Side-chain changes in an antibody Fv directed at MobC

The target was the bacterial plasmid mobilization relaxosome protein MobC: MRKSEKKKQVIKRDRYLKIRVTEEELEAFKRKFKNSGMRTFSGFVRAMIFEGYIVHFNEEELREIYHLVANISNNISQIILHVSRDDDSFDSDIAEIKEKMAQIWQPLNFFTCKVLQLRH

The starting binder was an antibody Fv: VH: QVQLVQSGAEVKKPGASVKVSCKASGYTFEDYAINWVRQATGQGLEWMGRMLPANDFAGYAQKFQGRVTMTRNTSISTAYMELSSLRSEDTAVYYCARTPFGGQPDFGPSSIVWGQGTTVTVSS VL: QSVLTQPPSVSAAPGQKVTISCSGSSSNIKYYNVYWYQQLPGTAPKLLIYSNSKRASGIPDRFSGSKSGTSATLGITGLQTGDEADYYCGTWDFGEMPSLVFGGGTKLTVL

Backbone model:
């Protein structure tokens, strides 16, 4: 079975981009490049631009999501208190609900703090 | 019986560091956050930061950024707060407090539990 | 300066009623549960009220809590000399970073 072979193209890169950075930003760029395992900084930058995603977040929208989850948590807590007041037959369900809420809060709180730290 | 037991009182000189421990029992350590709060004599409660044991992640109040480190050892259910470059105004009682993962005590009164406090005195 | 604002002190005679206010904002009290703590001299804070209005175990019903908009209120009726303490409100805040915040405290004197 014959395999087609593509001739390697000679690529000339005679244009460049300049980006003003702070000292802290420069050190962060150097760390990301070093951790990427790529051979050249230019190759790293091209990979990040062509293969990367711009994740847009709005701090106000993030706060609204956080507030909505907090409101849901409060409502569930009120329901749990009402249900468990006179009856322990729901203790297994209550434990499961608490576990699911922890599974929501833990990544949300971690993501929120991480993202906000990266902006500042 | 959820309990937080803190290490004993410390006396330190200015410029030194202090590391306070908080041993948790009676619950799954990684399911809750540990907060650190201090109170100088005759003053109010001051939040220093929060440690998320499951993620090994801590967030600090801006006042303490650069001087405080919060860590944990999950195998012994213990959280630690280390404050460096101590000054006389750091003299206070230091508390650890367990809260739910977002700091919302959603499940009744025992969702917030305080340690007994650790007195740290900074004097020449 | 505290994120939550409380009066520095309140006072009343035994048997009377007091209220202690806790003023916050849309980054805290509006969206998050408010807690109230009693602190006797030389002791750790003791939980009085959780979830805005629920009494902790063993707290008599003369202690009450409420929340409206960006403010919360602790009410104490039938004042006793044993109620002399510092009282703190606390809640979650999401101004810049999610954090736990407290009021500056209110010293209650029973005259």

The modelled site was almost entirely helical and drew on two stretches of MobC, from R63 to H82 and from K98 to H120. It mixed aromatic and aliphatic side chains with polar and charged ones. Binder residues are marked HC for the heavy chain or LC for the light chain and numbered sequentially along each, while unmarked residues belong to the target. All structures and outcomes were computed, and none came from an assay.

The first candidate carried LC W92Y in CDR-L3, and its predicted binding was lower than that of the starting design. The change kept an aromatic side chain but traded the broad indole for a smaller phenol. Neither Fv could be placed reliably on the target, so no contact explained the decline.

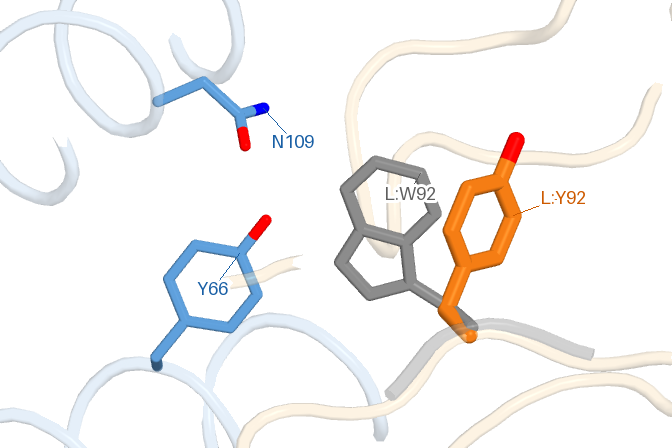
LC W92Y with target Y66 and N109, the old side chain in gray, the new one in orange and the target residues in blue. Only one of the repeated predictions is pictured each time, with dashes for its possible hydrogen bonds; the discussion ignores those that don't recur across predictions.

The LC Y31S candidate, also made from the starting design, was expected to lose affinity. Serine kept a hydroxyl at this CDR-L1 position while giving up the ring and most of the reach. The binding geometry was uncertain both before and after, which left the cause open.

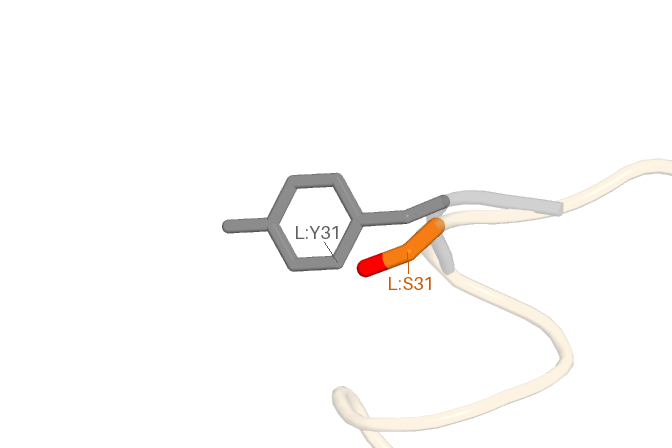
LC Y31S, with the old binder laid onto the new pose and no target residue near enough to draw.

For predicted binding, HC D106P in CDR-H3 was harmful. Proline removed a negative charge and restricted the backbone, but without a dependable model of either complex, neither effect could be blamed. The starting design remained the best design so far.

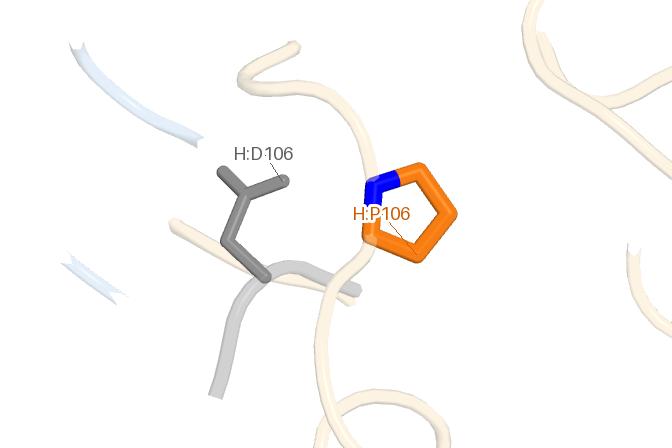
HC D106P, with the old binder superimposed on the new pose and no target residue within drawing range.

Carrying LC K54F in CDR-L2, the Fv was predicted to be a stronger binder than the starting design. Where the lysine version had no well-defined position on MobC, this candidate had one, with the new phenylalanine resting against L81 and H82. A leucine and a histidine ring plausibly suited a flat, nonpolar partner better than a flexible, charged one. The change was carried forward.

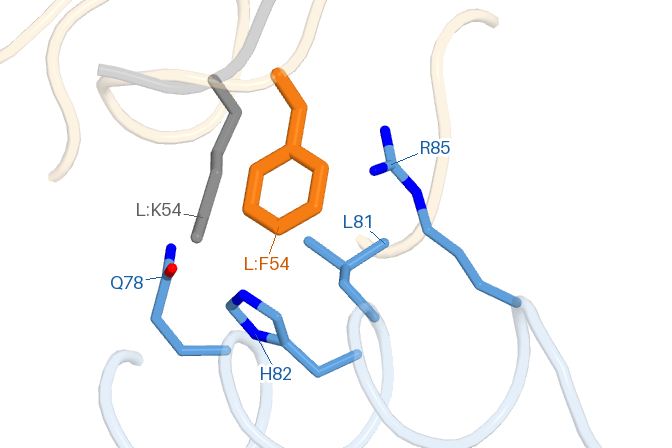
LC K54F with target Q78, L81, H82 and R85.

In the calculations, the HC P105N candidate performed worse than the best design so far. The CDR-H3 proline had lain against S73, N74, S77 and M101, bridging both stretches of the site. With asparagine, the placement of the Fv became uncertain. The proline ring may have supplied both a compact packing surface and a fixed bend in the loop.

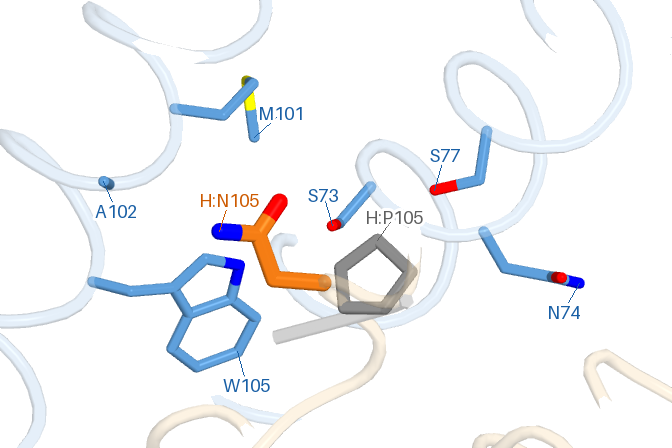
HC P105N with target S73, N74, S77, M101, A102 and W105.

For HC F101L together with LC Y32N, predicted binding was far lower. In CDR-H3, HC F101 had packed against Q106 and made a backbone hydrogen bond with N109, while LC Y32 in CDR-L1 had touched Y66, H67 and A70. The candidate gave no reliable complex. Loss of aromatic surface was a likely cause, although the cost could not be divided between the two changes.

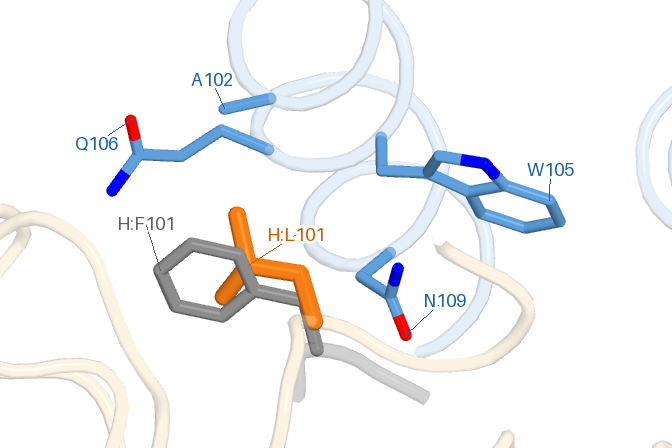
HC F101L with target A102, W105, Q106 and N109.

The candidate combining LC S26T and LC F94T was expected to lose a great deal of affinity. LC S26 in CDR-L1 had only grazed H67. LC F94 in CDR-L3 had nestled among R63, Y66, H67, T112 and L116, with a backbone hydrogen bond to H67. With both threonines present, the binding mode was unresolved. The broader contacts made the phenylalanine the likelier loss, but this pair alone could not establish that.

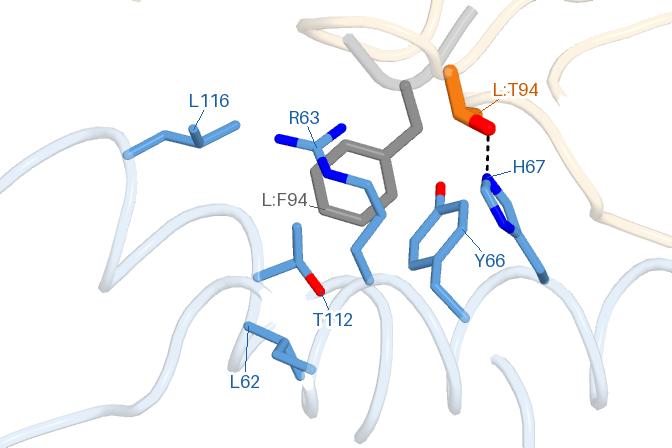
LC F94T with target L62, R63, Y66, H67, T112 and L116.

For modelled binding, LC P98W was detrimental. This CDR-L3 proline had fitted against Y66, T112 and C113, and the tryptophan version could not be positioned with confidence. The indole may have been too bulky for the space, or the loop may have depended on proline for its shape.

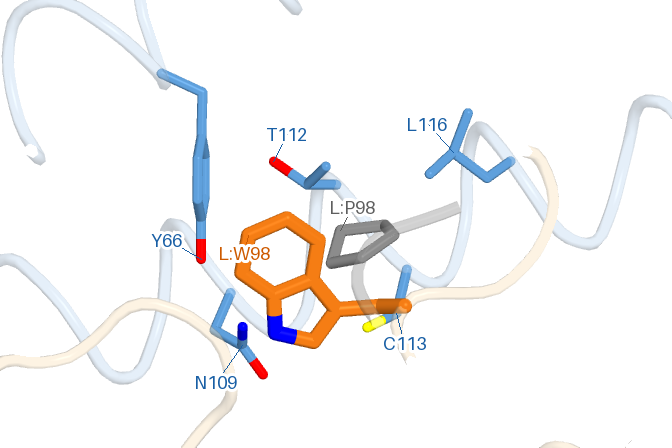
LC P98W with target Y66, N109, T112, C113 and L116.

With LC F94V as its only new change, the Fv was predicted to be a far weaker binder than the best design so far. The phenylalanine had reached from R63, Y66 and H67 across to T112 and L116, and valine left no trustworthy arrangement in its place. This result showed that replacing LC F94 could be costly by itself. Valine is nonpolar but, like threonine, short and branched, so the position seemed to need the size and shape of the ring as well as its hydrophobicity.

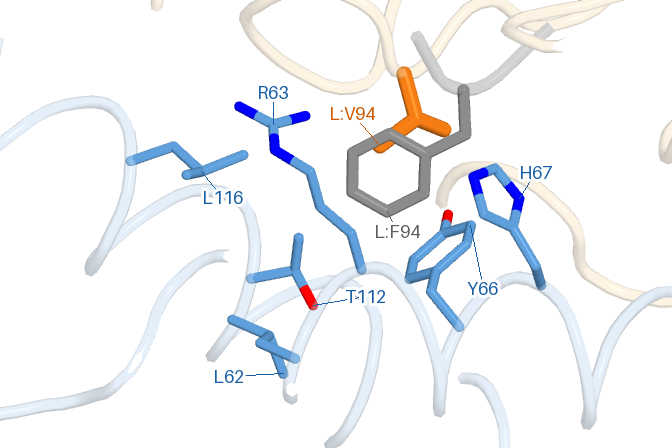
LC F94V with target L62, R63, Y66, H67, T112 and L116.

The HC Q104I candidate performed far worse in the predictions than the best design so far. Glutamine in CDR-H3 had lain against W105, and with isoleucine the complex was no longer well defined. A more hydrophobic side chain is not automatically a better partner for tryptophan. The unbranched stem and flat amide of glutamine may have followed the indole in a way that branched isoleucine could not.

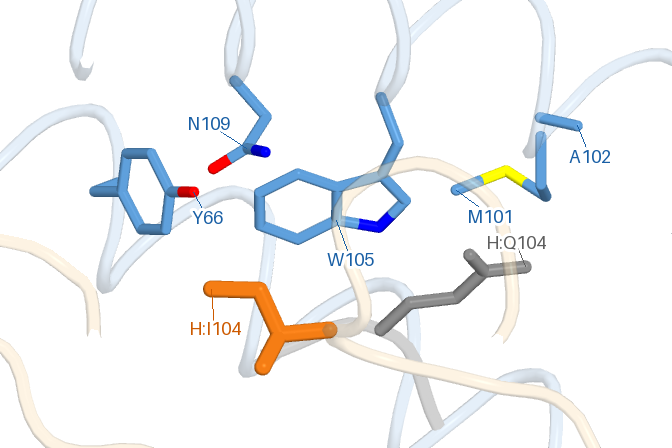
HC Q104I with target Y66, M101, A102, W105 and N109.

For LC Y32E, computed binding was much lower. The tyrosine had covered Y66, H67 and A70, whereas the glutamate candidate found no convincing position. A carboxylate is costly to strip of water, and this patch offered little obvious compensation. Asparagine here had also been part of a poorly ranked candidate, which was consistent with a preference for the ring.

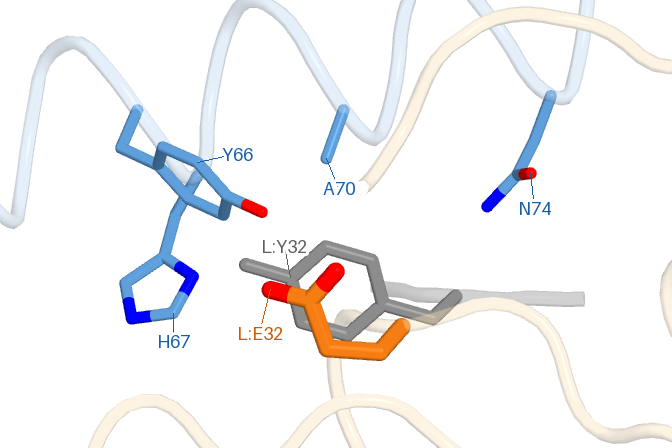
LC Y32E with target Y66, H67, A70 and N74.

The candidate with HC G103E and LC M97I was predicted to lose affinity. HC G103 in CDR-H3 had formed a backbone hydrogen bond with Y66, and LC M97 in CDR-L3 had leaned on L116. The new contacts could not be assigned reliably. Glutamate may have crowded the heavy-chain loop, or isoleucine may have fitted poorly beside L116, and the pairing left both possibilities open. The best design so far still differed from the start only by LC K54F.

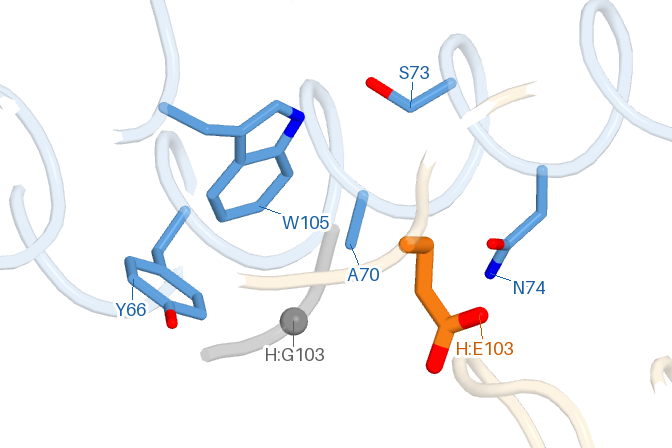
HC G103E, with the candidate laid onto the earlier design's pose beside target Y66, A70, S73, N74 and W105.

For predicted binding, the combination of HC F57V and HC G102F was beneficial. In CDR-H2, valine kept the packing against F110 and C113 but gave up the contact with K114. In CDR-H3, where glycine had only brushed Y66 and N109, phenylalanine packed against Y66 and made a backbone hydrogen bond with N109.

The surrounding interface shifted too. HC L52 gained contact with N109, LC Y32 lost its packing on Y66, and the backbone hydrogen bonds from HC G103 to Y66 and from LC F94 to H67 disappeared. The new ring against Y66 offered a plausible reason for the net gain, but neither change was tested alone. Both were carried forward.

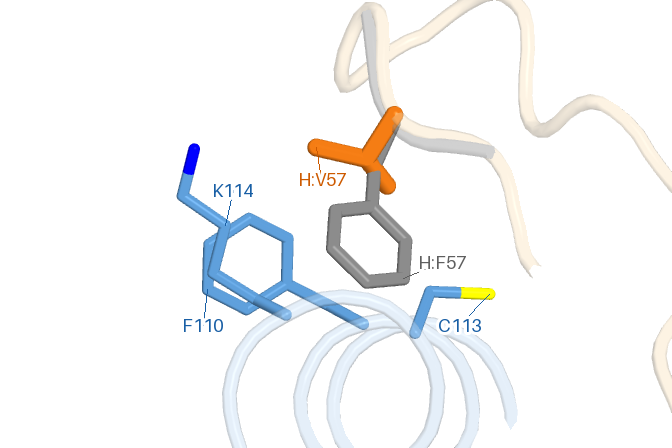
HC F57V, with the old binder laid onto the new pose beside target F110, C113 and K114.

Carrying LC M97L, the Fv was predicted to bind more strongly than the best design so far. Leucine touched L116, Q117 and H120, just as methionine had by this stage, so its immediate partners did not explain the gain. Elsewhere, HC F102 gained packing on W105, HC Q104 reached A102, and LC F94 recovered its backbone hydrogen bond with H67. The less flexible leucine may have helped the loops settle. The earlier isoleucine, which branches closer to the backbone, had come with another change and allowed no clean comparison. LC M97L was kept.

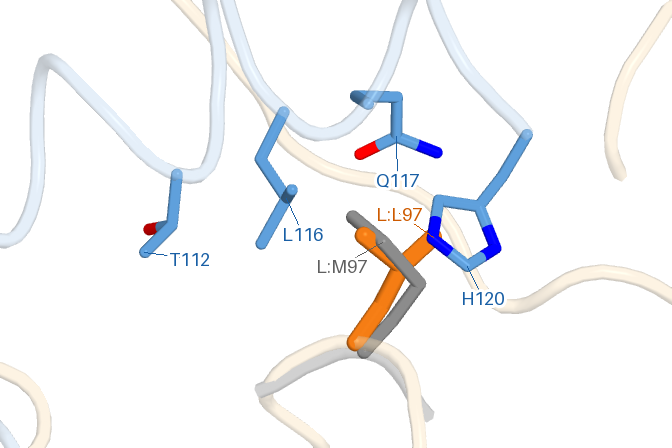
LC M97L with target T112, L116, Q117 and H120.

Against the modelled target, the HC F102P candidate performed far worse than the best design so far. Proline retained the backbone hydrogen bond with N109, packed on that residue and added a backbone hydrogen bond with Y66, but the ring contacts with Y66 and W105 were gone. HC R50 also lost its hydrogen bond to T112, and HC L52 parted from N109 and C113.

New packing of HC P105 on N74 and LC Y32 on Y66, along with a backbone hydrogen bond between HC D106 and S77, did not compensate. The aromatic packing and the CDR-H2 contacts were probably worth more than the interactions that replaced them, and HC F102 was retained.

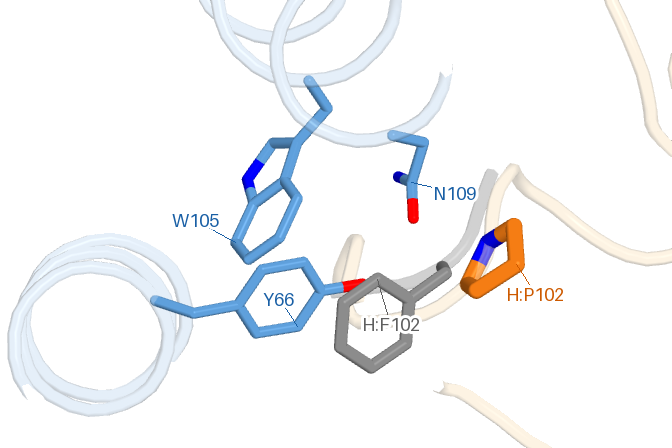
HC F102P with target Y66, W105 and N109.

The best design overall carried LC K54F, HC F57V, HC G102F and LC M97L. Its predicted binding was far better than that of the start, and its interface was modelled with moderate confidence.

Its sequence was: VH: QVQLVQSGAEVKKPGASVKVSCKASGYTFEDYAINWVRQATGQGLEWMGRMLPANDVAGYAQKFQGRVTMTRNTSISTAYMELSSLRSEDTAVYYCARTPFFGQPDFGPSSIVWGQGTTVTVSS VL: QSVLTQPPSVSAAPGQKVTISCSGSSSNIKYYNVYWYQQLPGTAPKLLIYSNSFRASGIPDRFSGSKSGTSATLGITGLQTGDEADYYCGTWDFGELPSLVFGGGTKLTVL

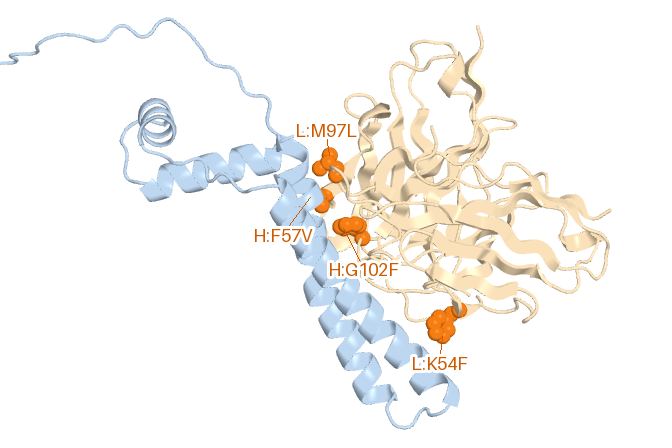
The whole final complex, with the target in pale blue, the binder in pale orange and the side chains that differ from the start as orange spheres.

Taken together, the predictions favored aromatic side chains laid against the MobC helices. These were LC F54 on L81 and H82, LC Y32 on H67 and A70, LC F94 among R63, Y66 and L116, and HC F102 on Y66 and W105. Around them, the preferred residues were glutamine at HC 104 beside W105, leucine at LC 97 beside L116, and prolines at HC 105 and LC 98. HC F101 against Q106 and N109 and HC V57 against F110 and C113 also belonged to the best design, although both were assessed only in paired changes. Further contacts went untested, including the packing of HC F107 near I80 and M101 and the hydrogen bonds from HC R50 to T112, HC Q65 to Q117 and LC N33 to N74.

The predictions disfavored a short branched residue at LC 94, a carboxylate at LC 32, proline at HC 102 and the replacements tried for either contacting proline. Nor did they reward bulk or hydrophobicity in general, since tryptophan at LC 98 and isoleucine at HC 104 both lowered expected binding. They favored side chains whose shape matched the particular patch of helix they faced.